# Side-chain substitutions in a minibinder against an N-acetyltransferase domain-containing protein

Target sequence: MNNMKIGIFSDDVEYDLSHFDCGEESLNTFLTAHLKRQHRGKFLRGYVLVASGEKPRVLGYYTLSGSCFEKAYLPSKTQQKRVPYKNVPSVTLGRLAIDKRFQGQGLGELLVTHALKTVYLASFAVGIHGIFVEALNDSAKNFYLKLGFIALQAENENTLFLPTKTIERLFAD

Starting binder: MSKMSTFDKIFKLNAKLQKAFKKNDAKLLKRMAEDEDFDEDEYKIERLKYRIKMFRKKGGFGDESEEDN

Modelled complex:
């Protein structure tokens, strides 16, 4: 019996969004006020972690968007040299949030691993060199570093990246 | 008889998963200290692989992508 489920946000599902509070008001407001419309508009793809039930209660979510960043942000000349463009084709992990009550239980890692698999599968259809994220604060930065993301040489010190080659090691036998 | 809420079941499952993760992380850290060919990059890969495996096996998640297998 599945107590939790991760899936792509669906316009046809009436989610229970009540009492969602991840501790960051912008991320709370995004879920309740913006996710549905931006997902429908294809500006991003939303993914929700729900507790099972008739009205699935959202415990967490993340978003993915197509993006790119300057190759000079890559931390080594060897990595930069491998990119044949000014910009690195990528996918941005735009938002990731877990309800306060469920934080500290590995659910953030669960959401990231689901996002990594999504990027892995997408990389068979379109050119994606990796997943890019701007961490909200130092705590989030450390969370991504622990998962194997590498810090980029951007003005924003909280920019991180996980290459598709690394993602392939997780999911290709 | 008192029944556990869906949230209580989620908390209990997650606690079991976290205990397993902690044990596995300690094993990998010991390997990194003892094996010069097992560096921090390899540690992070193996750590994530274990989590992915455990989420599929014990997480009880209905993920549409799992139908591929």
């Amino acid at each position: 019996m599945n107590n939790m489920k991760i899936g792509i946000f669906s316009d046809d599902v009436e989610y229970d969004l009540s009492h969602f509070d991840c501790g960051e008001e912008s991320l709370n407001t995004f879920l309740t006020a913006h996710l549905k419309r931006q997902h429908r508009g294809k500006f991003l793809r939303g993914y929700v972690l729900v507790a099972s039930g008739e009205k699935p209660r959202v415990l967490g979510y993340y978003t993915l968007s197509g993006s790119c960043f300057e190759k000079a942000y890559l931390p080594s000349k060897t990595q930069q040299k491998r990119v044949p463009y000014k910009n690195v084709p990528s996918v941005t992990l735009g938002r990731l949030a877990i309800d306060k009550r469920f934080q500290g239980q590995g659910l953030g890692e669960l959401l990231v691993t689901h996002a990594l698999k999504t990027v892995y599968l997408a990389s068979f259809a379109v050119g994606i060199h990796g997943i890019f994220v701007e961490a909200l604060n130092d705590s989030a930065k450390n969370f991504y570093l622990k998962l194997g993301f590498i810090a980029l040489q951007a003005e924003n010190e909280n920019t991180l990246f996980l290459p598709t080659k690394t993602i392939e090691r997780l999911f290709a036998d | 008889m008192s029944k556990m809420s869906t949230f209580d079941k989620i908390f209990k499952l997650n606690a079991k998963l976290q205990k397993a993760f902690k044990k596995n992380d300690a094993k990998l850290l010991k390997r990194m200290a003892e094996d010069e060919d097992f560096d921090e990059d390899e540690y992070k890969i193996e750590r994530l692989k274990y989590r992915i495996k455990m989420f599929r096996k014990k997480g009880g998640f209905g993920d549409e992508s799992e139908e591929d297998n």

The binder met this N-acetyltransferase domain-containing protein with two helices and a loop. Helix 1 lay against target Asn3, Met4, Arg57, Arg101, Phe102 and Gln105. Helix 2 crossed target Glu109, Leu147, Arg169 and Leu170, and the following loop reached target Met4 and Leu110. All structures and binding outcomes were computed, and none was tested experimentally.

## The two helices

Round 1 combined Phe55 to Tyr with Arg56 to Trp. For this variant, predicted affinity stayed level with the start. Tyr55 added hydrogen bonds to target Glu109 and the Gly106 backbone, while Trp56 packed against target His114 and removed a positive charge near Lys117. Contacts lost elsewhere may have offset these gains. The starting sequence remained the working design.

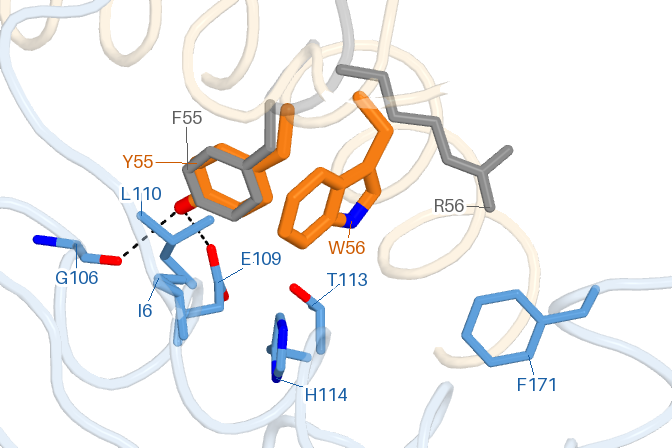
Phe55 to Tyr and Arg56 to Trp near target Gly106, Glu109 and His114, with old side chains gray, new ones orange and target residues blue. Dashes in these pictures mark polar contacts in a single prediction; some don't hold up in repeat predictions, and the text doesn't count them.

Round 2 put Phe7 to Asp and Arg56 to Tyr on the binder: predicted binding went up, and both were kept. Phe7 had rested against target Ala51, Arg57, Leu59 and Phe102. Asp7 retained the Phe102 contact and formed salt bridges with target Arg57 and Arg101. Tyr56 only grazed the target, so the new charge pairing seemed the likelier cause, although neither substitution was tested alone.

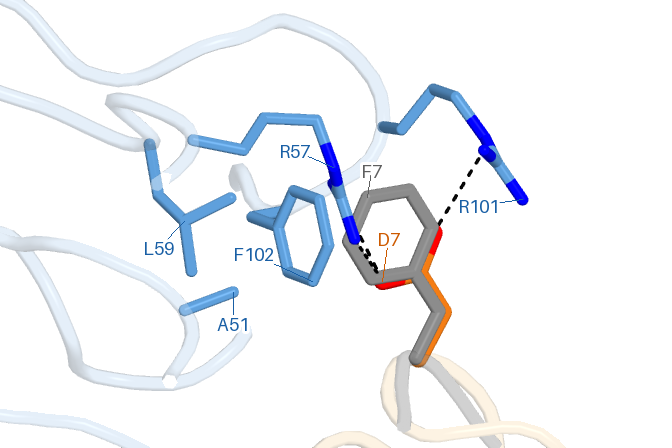
Phe7 to Asp beside target Arg57, Arg101 and Phe102.

In round 3, modelling Ile45 to Thr with Arg51 to Glu suggested far poorer binding, and the pair was dropped. No reliable pose emerged to explain it. Plausibly, threonine weakened the packing against target Arg169 and Leu170, while glutamate turned a salt bridge with target Glu109 into repulsion.

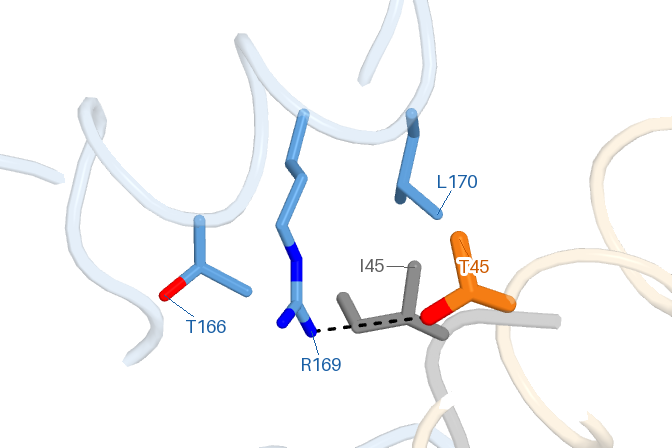
Ile45 to Thr, with target Thr166, Arg169 and Leu170.

Carrying Phe11 to Tyr and Lys58 to His, the round 4 binder improved in predicted binding and became the working design. Either ring at position 11 lay against target Phe102 and Gln105, and neither residue at 58 held a steady contact, so the local contacts did not explain the gain. Elsewhere, binder Tyr56 gained a hydrogen bond to target Lys117, and binder Phe61 exchanged target Met4 for Thr113 and His114.

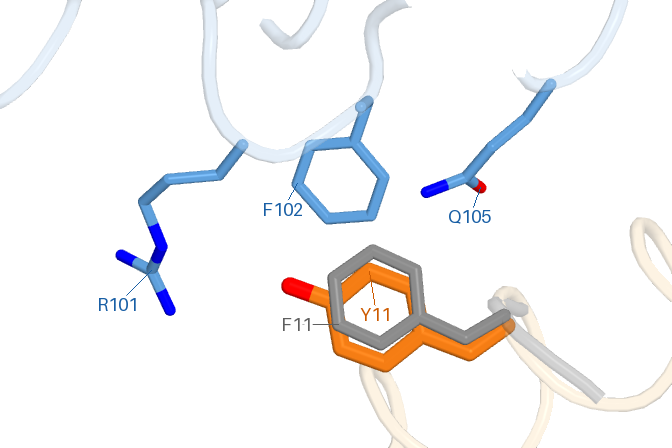
Phe11 to Tyr beside target Arg101, Phe102 and Gln105.

For the round 5 variant, Glu42 to Leu with Ile45 to Leu, predicted affinity held level, and neither was kept. Leu42 gave up the salt bridge to target Arg169, while Leu45 preserved the packing against target Arg169 and Leu170. That bridge appeared dispensable, at least in this pairing.

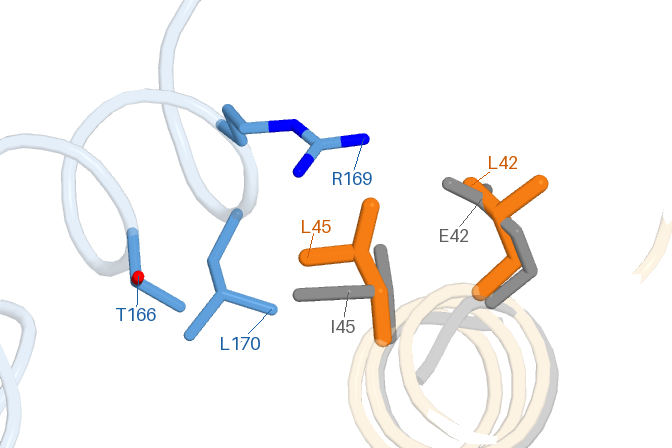
Glu42 to Leu and Ile45 to Leu near target Arg169 and Leu170.

## Helix 1 and the loop

Round 6 introduced Asp7 to Asn and Glu66 to Arg: predicted binding dropped sharply, and both were discarded. Asn7 still touched target Phe102 but lacked the salt bridge to target Arg57. Position 66 had no lasting contact either way. Since asparagine is nearly the same size as aspartate, the lost charge was the likeliest explanation.

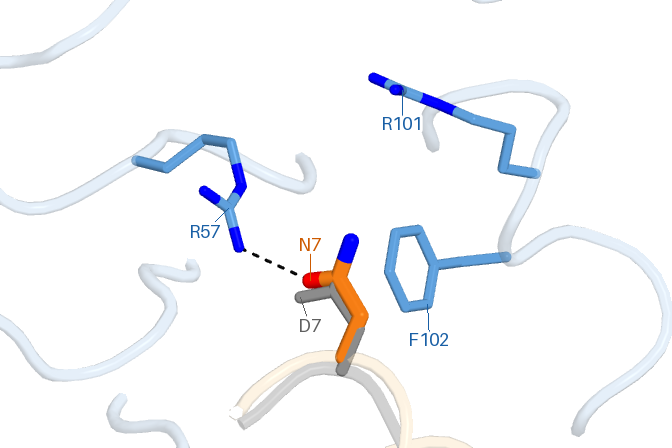
Asp7 to Asn beside target Arg57, Arg101 and Phe102.

In round 7, modelling Asp7 to Gln with Ile10 to Leu suggested much poorer binding, so the working design stood. Gln7 traded the salt bridge with target Arg57 for a hydrogen bond to the Arg101 backbone. Leu10 kept target Met4 and Phe102 but lost Asn3 and Ala51, and binder Asn14 lost its hydrogen bond to target Gln105. Both charge and side-chain branching may have mattered.

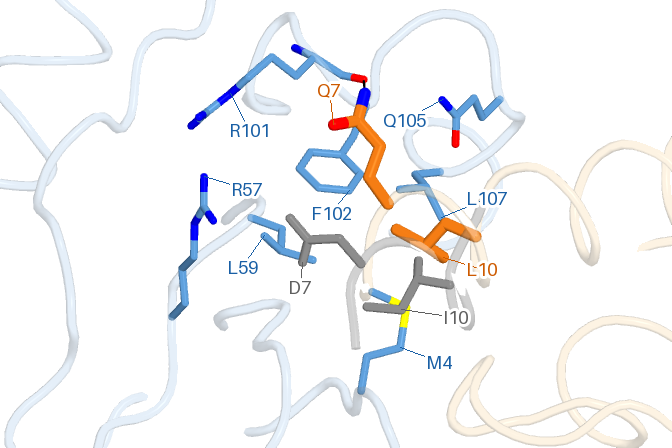
Asp7 to Gln and Ile10 to Leu near target Met4, Arg57, Arg101 and Phe102.

With Tyr11 to Phe and Gly60 to Leu, the round 8 binder was predicted to bind better, and both were carried forward. The restored Phe11 had the same partners as tyrosine. Where glycine had only brushed the surface, Leu60 packed against target Met4 and Leu110 and made a backbone-to-backbone hydrogen bond with target Ile6. This anchoring of the loop probably contributed most.

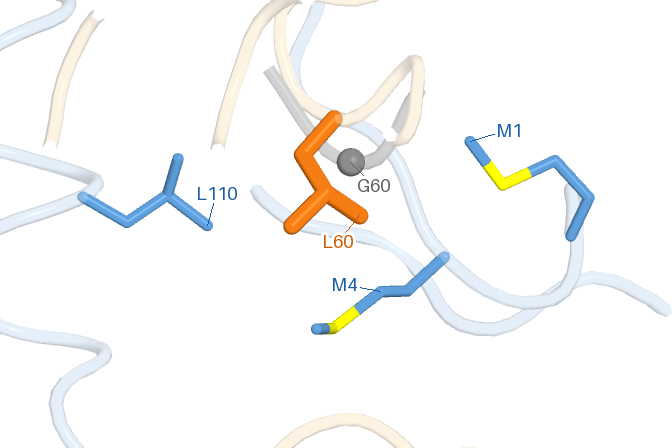
Gly60 to Leu beside target Met1, Met4 and Leu110.

For the round 9 variant, Phe11 to Trp with Phe61 to Arg, predicted affinity fell, and the pair was set aside. Trp11 hydrogen-bonded to the backbone of target Arg101 but left Gln105. Arg61 lost the ring's packing against target Leu110 and Thr113 and brought a positive charge near Lys117. Binder Asp7 also lost its bridge to target Arg101, so either end of the interface could have been responsible.

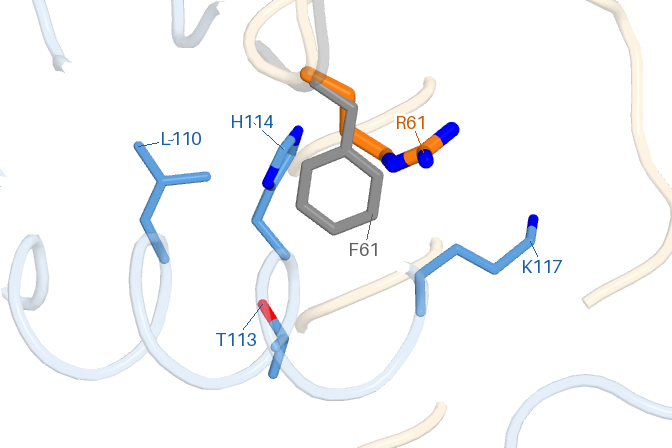
Phe61 to Arg near target Leu110, Thr113, His114 and Lys117.

Round 10 brought Ile10 to Asp and Lys44 to Leu: predicted binding went far down, and neither was retained. Asp10 held none of isoleucine's contacts with target Asn3, Met4, Ala51 and Phe102, and Leu44 lost the hydrogen bond to the backbone of target Leu145. The pose shifted, and binder Asp7 lost both salt bridges. A carboxylate was probably too costly to bury in that largely nonpolar patch.

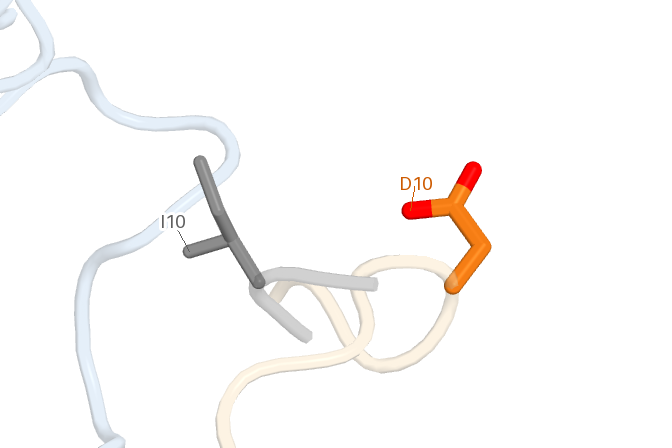
Ile10 to Asp, with the old binder laid onto the new pose and no target residue close enough to draw.

## The edges of the site

In round 11, modelling Glu42 to Asp with Lys44 to Arg suggested unchanged binding, and the working design stayed. The shorter Asp42 still paired with target Arg169. Arg44 lost the hydrogen bond to the backbone of target Leu145 at no evident cost, which pointed to Asp10 as the main problem in round 10.

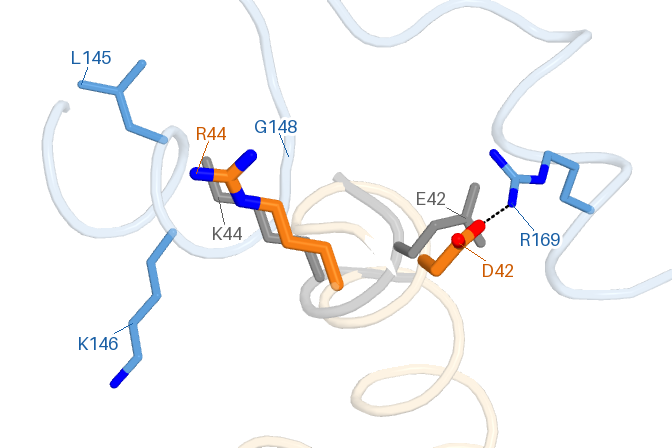
Glu42 to Asp and Lys44 to Arg near target Leu145, Lys146 and Arg169.

Carrying Tyr56 to Arg and Leu60 to Val, the round 12 binder was unchanged in predicted binding and was not adopted. Arg56 replaced a hydrogen bond to target Lys117 with a nearby like charge. Val60 preserved leucine's contacts with target Met4, Ile6 and Leu110, so a smaller aliphatic residue seemed sufficient.

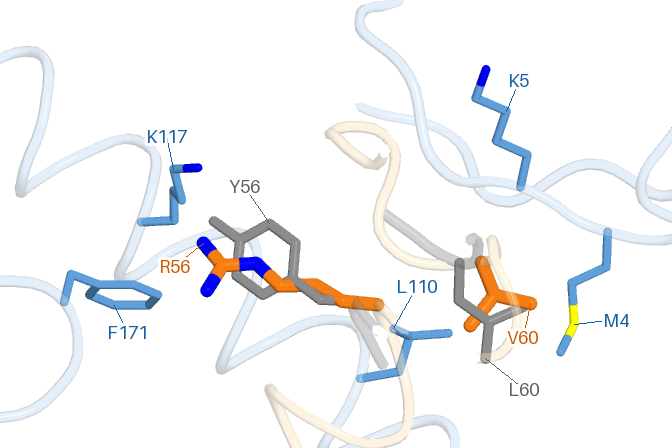
Tyr56 to Arg and Leu60 to Val near target Met4, Leu110 and Lys117.

For the round 13 variant, Asp7 to Glu with Gln18 to Ile, computed affinity stayed level, and neither was kept. Glu7 maintained the bridges to target Arg57 and Arg101, and Ile18 lay against target Gln105 as glutamine had. Set beside the Asn7 and Gln7 variants, this suggested that charge mattered more than length at position 7.

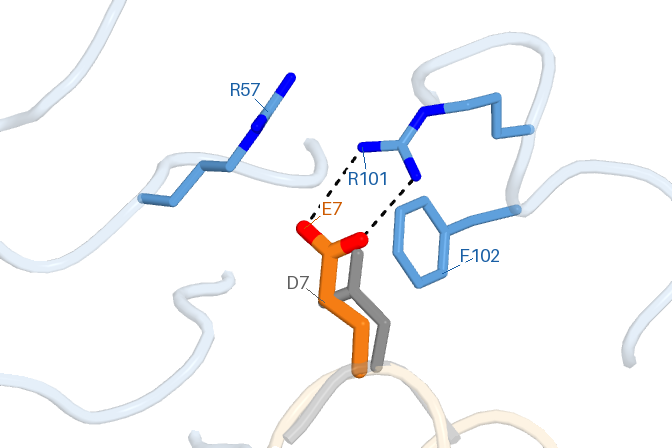
Asp7 to Glu beside target Arg57, Arg101 and Phe102.

Round 14 made Gln18 to Lys and His58 to Gln: predicted binding was flat, leaving the working design in place. Lys18 left target Gln105 and only skimmed Gly104, while position 58 went from no steady contact to brushing target Asn2. Both positions appeared peripheral.

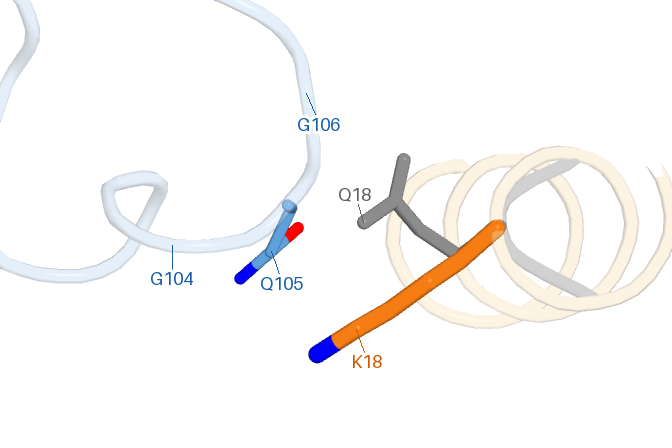
Gln18 to Lys near target Gly104, Gln105 and Gly106.

## The end of helix 2 and the loop

In round 15, modelling Lys57 to Arg with Phe61 to Leu suggested similar binding, and the pair was not taken up. Binder position 57 remained unengaged. Leu61 kept target His114 and made a backbone hydrogen bond with Lys117, but lost Leu110 and Thr113, and binder Leu60 lost its bond to target Ile6. New packing of binder Leu48 and Phe55 against target Thr113 may have compensated.

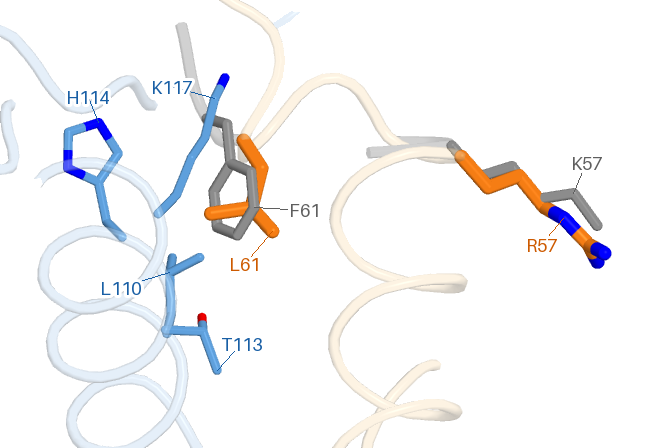
Lys57 to Arg and Phe61 to Leu, with target Leu110, Thr113, His114 and Lys117.

With Tyr56 to Arg and Asp68 to Glu, the round 16 binder matched the working design in predicted binding and did not replace it. Position 68 made no steady contact before or after. Arg56 again gave up the hydrogen bond to target Lys117, suggesting that this bond added little.

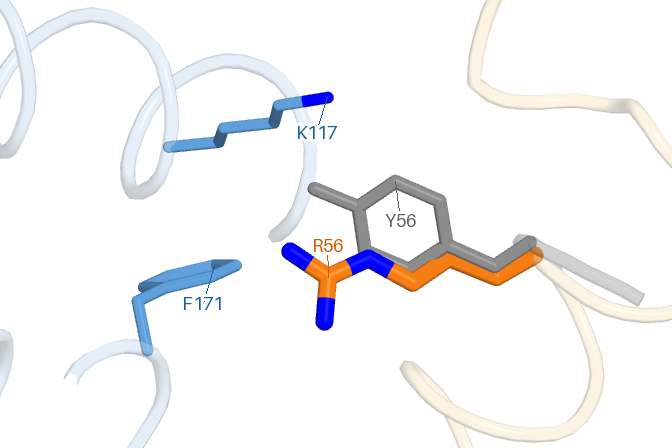
Tyr56 to Arg beside target Lys117 and Phe171.

For the round 17 variant, Tyr56 to Arg with His58 to Lys, predicted affinity was level, and neither went forward. Arg56 sat near target Lys117, and Lys58 only grazed target Met1 and Asn2. The repeated tolerance of the original arginine supported Asp7 as the source of the round 2 gain.

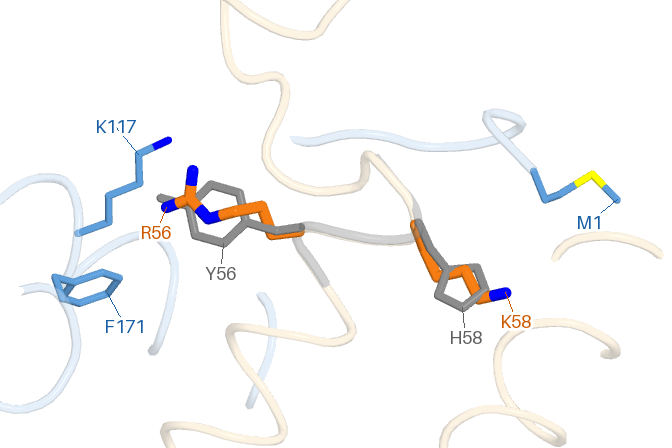
Tyr56 to Arg and His58 to Lys, with target Met1, Lys117 and Phe171.

Round 18 introduced Phe61 to Tyr and Asn69 to Gly: predicted binding was flat, and both were left out. Tyr61 kept packing against target Leu110 and His114 and hydrogen-bonded to Thr113, while binder Tyr56 lost its bond to target Lys117, possibly an even trade. Position 69 had no steady contact in either form.

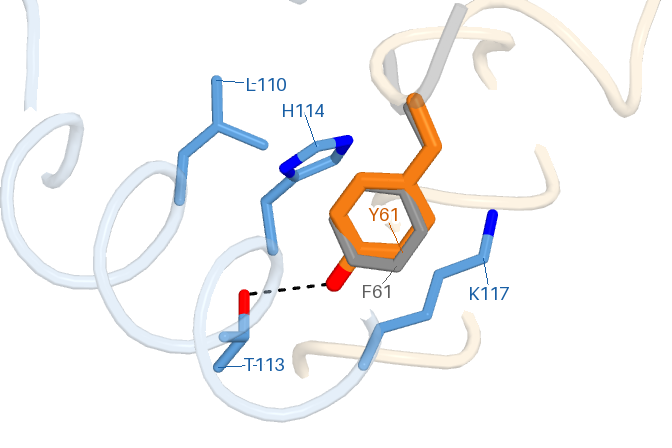
Phe61 to Tyr near target Leu110, Thr113, His114 and Lys117.

## The whole interface

The best design came from round 8 and carried Phe7 to Asp, Arg56 to Tyr, Lys58 to His and Gly60 to Leu. It was predicted to bind far better than the start, with a confidently modelled interface.

Final binder: MSKMSTDDKIFKLNAKLQKAFKKNDAKLLKRMAEDEDFDEDEYKIERLKYRIKMFYKHGLFGDESEEDN

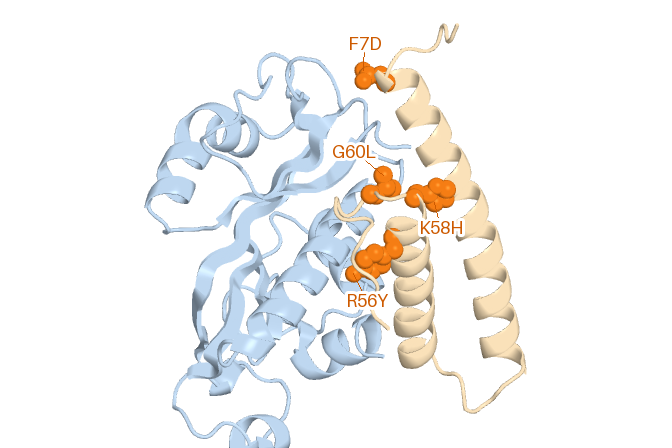
The final complex, with the target pale blue, the binder pale orange and side chains that differ from the start as orange spheres.

On helix 1, the predictions favored Asp or Glu at position 7, facing target Arg57 and Arg101, with Ile10 and a Phe or Tyr at 11 against target Phe102. In the loop, they favored Leu or Val at 60 against target Met4 and Leu110, and a large uncharged residue at 61. On helix 2, they supported Ile or Leu at 45 and Arg51 opposite target Glu109. Binder Leu48 and Ile52 also covered target Leu170, though neither was varied. Binder positions 18, 42, 56 and 58 were tolerant.

The predictions disfavored variants with a neutral amide at 7, a carboxylate at 10, Thr45 with Glu51, or Trp11 with Arg61, although every such assignment rested on paired substitutions. Overall, they favored matched charges and covered nonpolar patches more consistently than extra side-chain hydrogen bonds.